# A minibinder against an archaeal ArsR-type protein

The starting design is a 93-residue helical minibinder that rests mainly through helices 2 and 5 against its target, an HTH arsR-type domain-containing protein from Thermoprotei.

Target sequence: MSDDIYEALSSLDPVLRHPTRFAIITLLIVSGPQTEGDISKKLRISGGPLSTHIKRLVEAGYVEAKKYPTLRGPRTYIIVTEKGVKAYHEYVSLLERIVDKARRAREKEEKK

Starting design: NEEEEKKAIAVIILGLINSDSKLEQAFGIVMGAYEFDDPDEFEELTKEYREMSKEEQKKDALEQIEAIKNGKYDDEDAKEIAKAAEAIIKLDQ

Predicted structure:
């Protein structure tokens, strides 16, 4: 039981484990495509650190930059990929399992 | 002040994990896994808060988010994460 918790923790996605990168991908999943400026304003992250986080997400294949036509001309948007959506849901599912295992372990201790 | 900061972070995590919002719950779990290697430490730091109502826990979490955001602990990583937590909360409104 406790070994399963440690194994689950060791399998955490190093890209998504950072709360800021998790928040970025969450925003993209919930709100759809966003420019880097949109993300910066919504998460209140300065441009340098944000660019580094986005680079990490791009390198993992979880997001990509695409040009889309708009009423104000072409704009570059950050968009979650199919791989990114899958990684996000697997990560959330794994975290839920870890929390559930910890709760069950605590309940067993209390019933001794 | 590092012990005080760790408790403030734990209070934020507790308020998010117990939120009715699935997004807040998920972010709180991510924060917890990032900030705490030892679940017993988290449980001990939140011992007095766990019996509070969800509304009281959320209020306390918001107060700690504001404090960290404004530089109470002089910790730039914590500031960034607190701002992200605030943004997640606003997404659900």

Helix 2 lays nonpolar side chains against target P19, F22, V30, L95 and V99. Helix 5 meets target P19, A23, T26, L27 and L43, and makes polar contacts with target T20, H53 and R44.

All structures and binding effects here are computed rather than measured, so they may be mistaken. Each step alters the template, meaning the best design so far.

## The nonpolar face and neighboring helix 3

Q: What do L23M and F27L do together?

A: Predicted affinity falls sharply. In the template, binder L23 touches target V30, while binder F27 lies against target P19 and F22. The variant cannot be placed reliably. Losing an aromatic ring suited to proline and phenylalanine neighbors may matter, but the two effects cannot be separated.

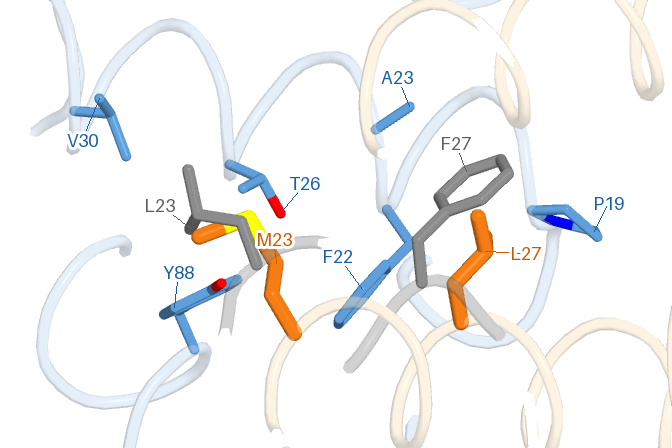
F27L and L23M are shown near target P19, F22 and V30, with old side chains gray, new ones orange and target residues blue. The close-ups each come from a single predicted structure, whose polar contacts are dashed; the description keeps to bonds found in a majority of the models.

Q: How does V30L fare when paired with L91E?

A: This variant is expected to be a much weaker binder. Binder V30 originally nestles among target P19, F22 and L95, and binder L91 meets target L27. No dependable arrangement emerges afterward. Extra bulk at the first site or a charge at the second could be responsible.

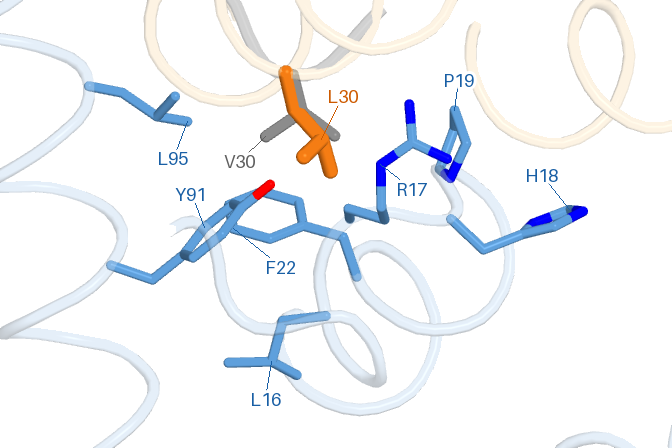
V30L is overlaid on the earlier design's pose, beside target P19, F22 and L95.

Q: What follows from P39L in helix 3?

A: Predicted affinity rises, and P39L joins the template. The proline has no consistent partner, whereas leucine reaches target M1. This added nonpolar contact may explain the gain, although chain ends are often mobile and replacing proline could also affect the binder's own helix.

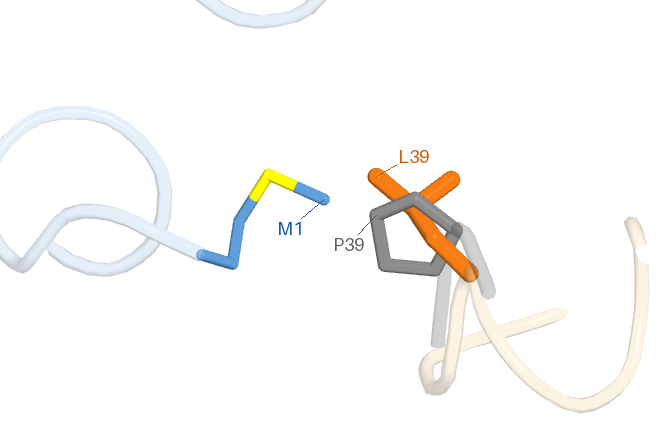
P39L appears beside target M1.

Q: What is the effect of V30I with E43I?

A: The pair lowers predicted affinity greatly. Binder V30 contacts target P19 and F22 in the template, where binder E43 forms a salt bridge with target R106. The variant's placement is uncertain. Isoleucine enlarges the first side chain and removes the second one's charge, and either change might hurt.

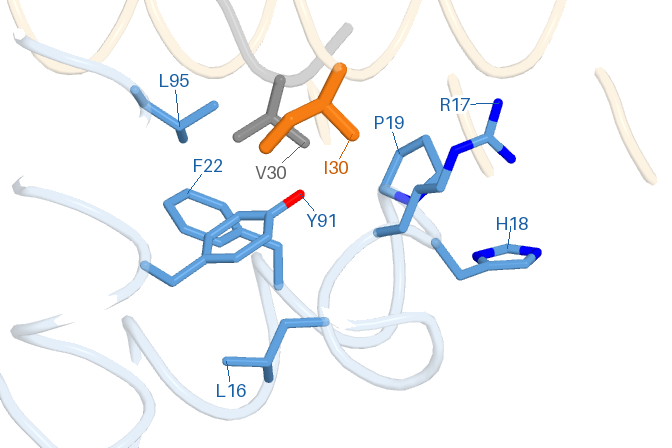
V30I is drawn among target P19, F22, Y91 and L95.

## Helix 5 and adjoining helix 4

Q: How does the design respond to E80I plus I88D?

A: A far weaker binder is expected. Binder E80 hydrogen-bonds to target T20 and H53, and binder I88 rests on target A23 and T26. With the substitutions, no convincing complex is modelled. Isoleucine cannot supply those hydrogen bonds and aspartate is costly to bury, so both are plausible causes.

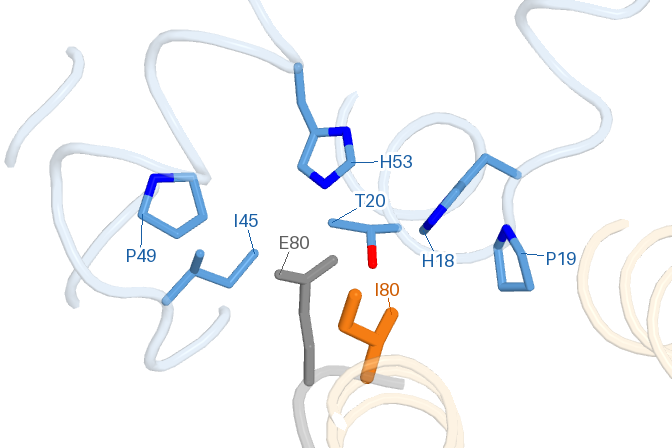
E80I is superimposed on the earlier design's pose, near target T20, I45 and H53.

Q: What happens with K69F in helix 4?

A: Predicted affinity drops steeply. Binder K69 sits near target R44, another positive charge, yet exchanging it for phenylalanine leaves the binding arrangement unresolved. The contacts do not explain this, though a bulky, rigid ring may fit poorly here.

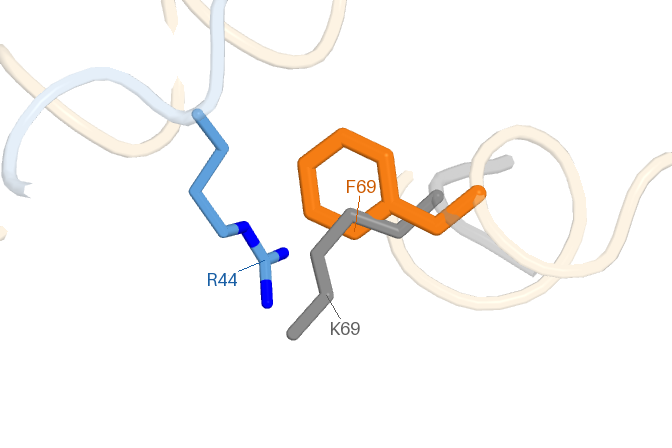
K69F is shown next to target R44.

Q: What does L91F do?

A: It is expected to make a much weaker binder. Binder L91 leans against target L27, while the phenylalanine variant has no trustworthy placement. Both side chains are nonpolar, which suggests that size and shape matter at this position.

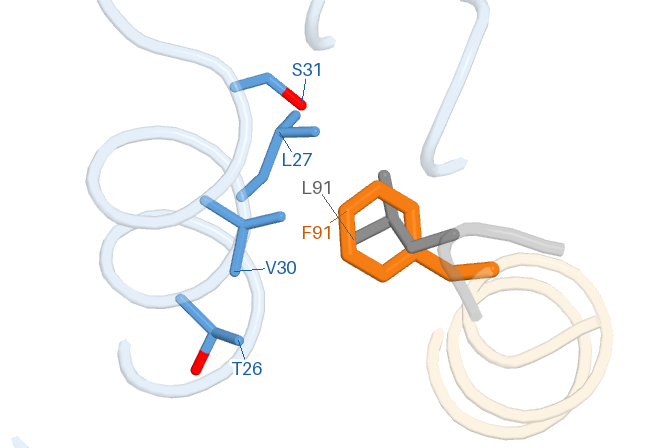
L91F appears with target T26, L27, V30 and S31.

Q: How does E80D compare with the template?

A: Predicted affinity falls a long way. Glutamate hydrogen-bonds to target T20 and H53 and lies against T20 and I45, but aspartate only grazes target T20, I45 and P49. A new hydrogen bond from binder D77 to target H18 does not compensate. The charge is unchanged, so the shorter reach is the likely problem.

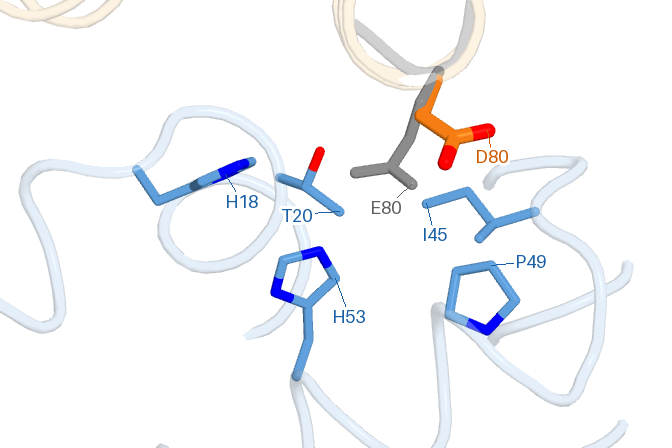
E80D is drawn with target H18, T20, I45, P49 and H53.

Q: And what of E80Q?

A: The variant is expected to bind far more weakly. Glutamine touches target I45 and P49 but lacks the hydrogen bonds to target T20 and H53. Elsewhere, binder V30 gains contact with target Y91, and binder L91 loses target L27. Since glutamine matches glutamate in length, the carboxylate itself seems important.

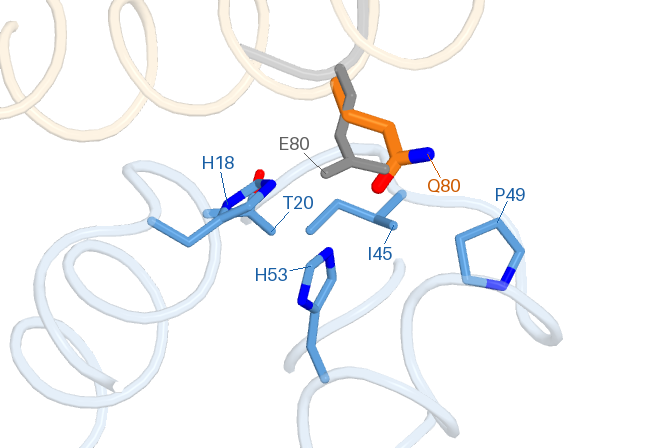
E80Q is shown among target T20, I45, P49 and H53.

## Around the target's R17 to T20 segment

Q: What comes of A33Q in helix 2?

A: Predicted affinity is essentially unchanged, and the template keeps alanine. Binder A33 only brushes target L12 and R17, whereas glutamine hydrogen-bonds to the backbone of target R17. That bond may merely repay the cost of ordering a flexible side chain and removing its water.

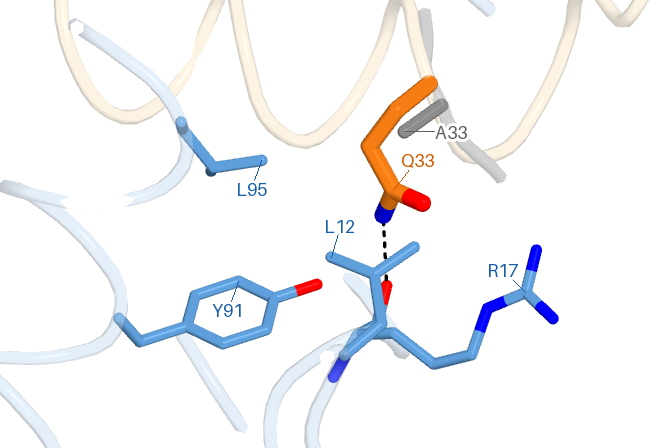
A33Q appears near target L12 and R17.

Q: Back on helix 5, how does E80T fare?

A: A large fall in predicted affinity follows. The variant finds no reliable position on the target. Threonine can form hydrogen bonds, but it is uncharged and probably too short to bridge target T20 and H53 as glutamate does.

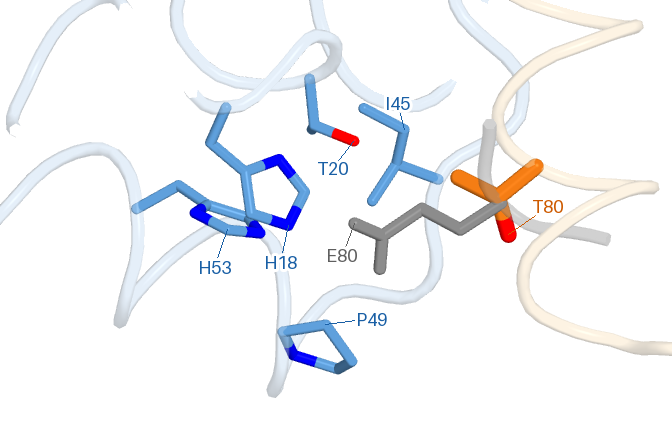
E80T is drawn beside target T20, I45 and H53.

Q: What does E80S give?

A: It gives what is expected to be a much weaker binder. The modelled complex is again uncertain, and serine's small hydroxyl seems unable to replace glutamate's bonds to target T20 and H53. Together, the substitutions at binder position 80 suggest a need for both length and negative charge.

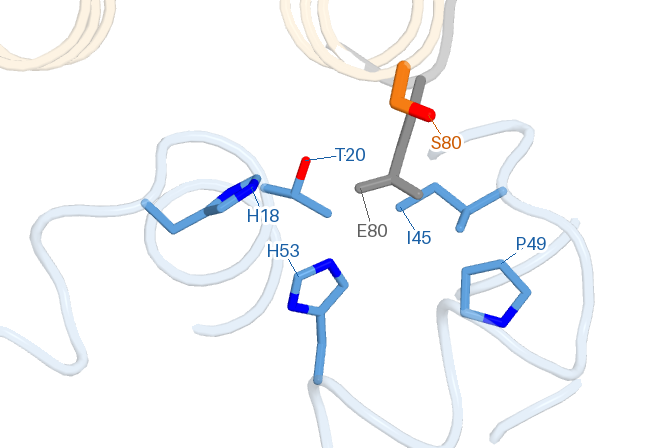
E80S is shown with target T20, I45 and H53.

Q: What is the result of V30T in helix 2?

A: Predicted affinity rises greatly, and V30T is carried forward with P39L. Valine contacts target P19 and F22, while threonine sits against target R17, P19 and Y91 and hydrogen-bonds to Y91. It probably works by adding a well-placed hydroxyl at nearly the same size. The larger leucine and isoleucine offer no such group, though each comes with a second substitution that clouds the comparison.

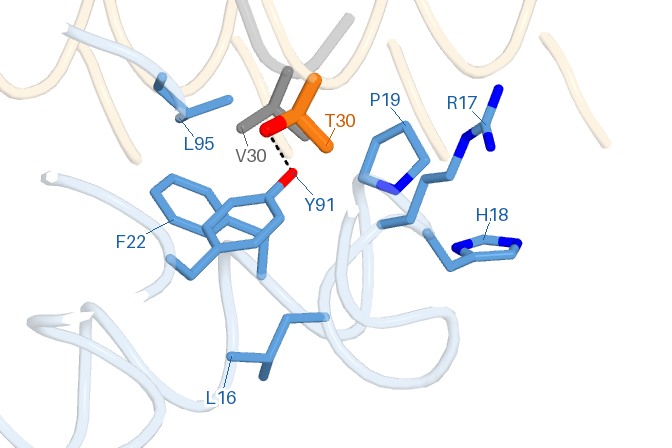
V30T appears among target R17, P19, F22 and Y91.

Q: What do M31P and I81K do in combination?

A: They cut predicted affinity severely. Target P19 has a light contact with binder M31 and a firmer one with binder I81, and the variant cannot be positioned with confidence. Proline may disrupt helix 2, or lysine may force a charge against the target's nonpolar ring, but this step isolates neither.

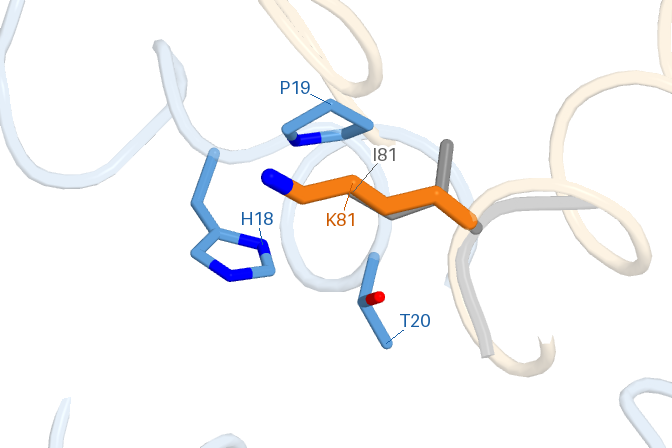
I81K is laid onto the earlier design's pose, beside target H18, P19 and T20.

Q: How does A84L affect the design?

A: A much weaker binder is predicted. Alanine makes only glancing contact with target P19, T20, A23 and L43. Leucine presses against target T20 and I45, while binder E80 loses its contact with target T20 and its hydrogen bonds to target T20 and H53. The larger side chain appears to crowd out a more valuable neighbor.

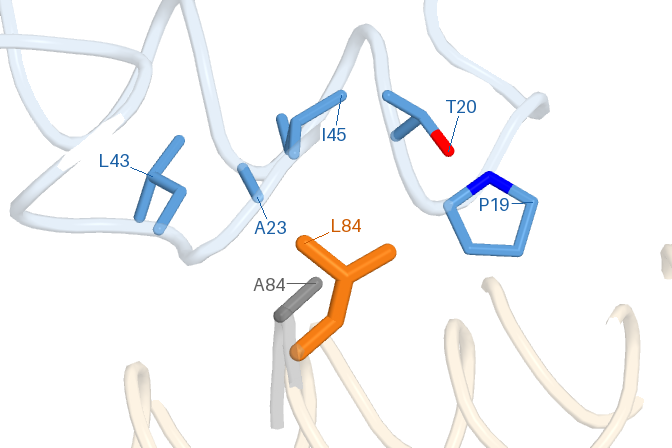
A84L is drawn with target P19, T20, A23, L43 and I45.

## The edge beside target R44

Q: What does K83R change?

A: Predicted affinity stays about level, so the template retains lysine. Both side chains lie along target R44 and hydrogen-bond to its backbone. Being similarly long and positive, they seem interchangeable here.

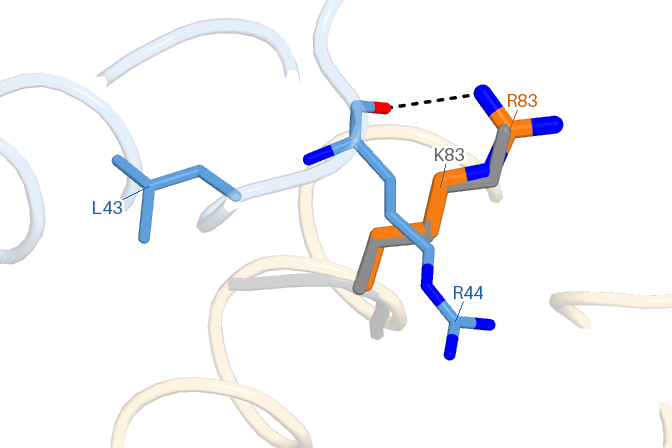
K83R is shown beside target L43 and R44.

Q: What happens when K69A accompanies K83R?

A: The variant is expected to be a stronger binder, and both substitutions enter the template. Binder K69 holds a positive charge near target R44, which alanine scarcely reaches. Binder R83 keeps its contact and backbone hydrogen bond with target R44, although their charges now lie close. Binder N70 gains a hydrogen bond to target R44, and binder L91 gains contact with target T26.

Because K83R alone makes little difference, K69A probably drives the gain, at least alongside arginine. Alanine may relieve repulsion without the bulk that phenylalanine brings.

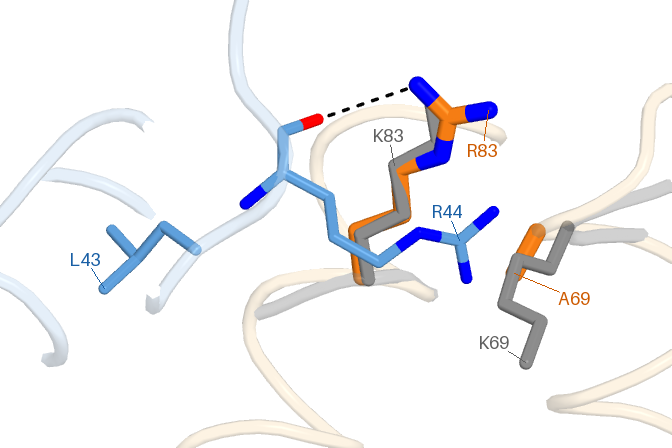
K69A and K83R appear with target L43 and R44.

## The whole interface

The best design overall carries V30T, P39L, K69A and K83R. It is expected to be a far stronger binder than the starting design, and its interface is modelled with confidence. The contact between binder L39 and target M1 is no longer evident, so the reason for that earlier gain remains uncertain.

Final design: NEEEEKKAIAVIILGLINSDSKLEQAFGITMGAYEFDDLDEFEELTKEYREMSKEEQKKDALEQIEAIANGKYDDEDAKEIARAAEAIIKLDQ

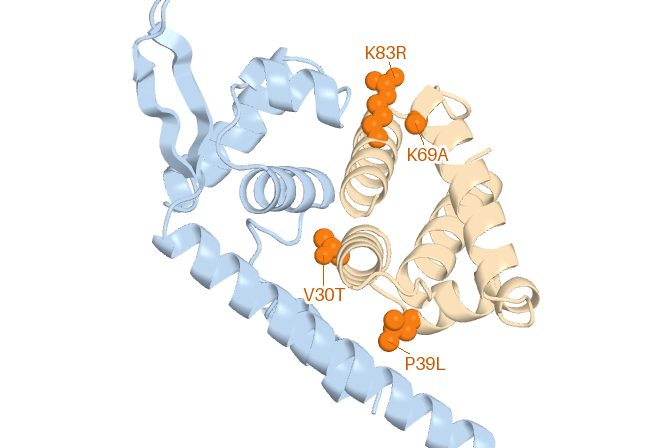
The final complex is shown with the target pale blue, the binder pale orange and the side chains that differ from the start as orange spheres.

The predictions favor a closely fitted nonpolar face. On helix 2, binder A26, F27, I29 and Y34 cover target H18, P19, F22, L95 and V99, while binder L23 meets target T26. On helix 5, the aliphatic binder residues I81, A87, I88 and L91 cover target P19, F22, A23, T26, L27 and L43.

Among polar groups, they favor glutamate at binder position 80 for target T20 and H53, and threonine at binder position 30 for target Y91. Target R44 is served by binder N70, the negative E86 and either lysine or arginine at 83, with a small, neutral side chain at 69.

The binder changes to avoid, by these predictions, are shortening or neutralizing E80, enlarging A84, and putting phenylalanine at 69 or 91. Charges on the nonpolar face, proline within helix 2 and loss of the F27 ring also look unfavorable, though that evidence comes only from paired substitutions.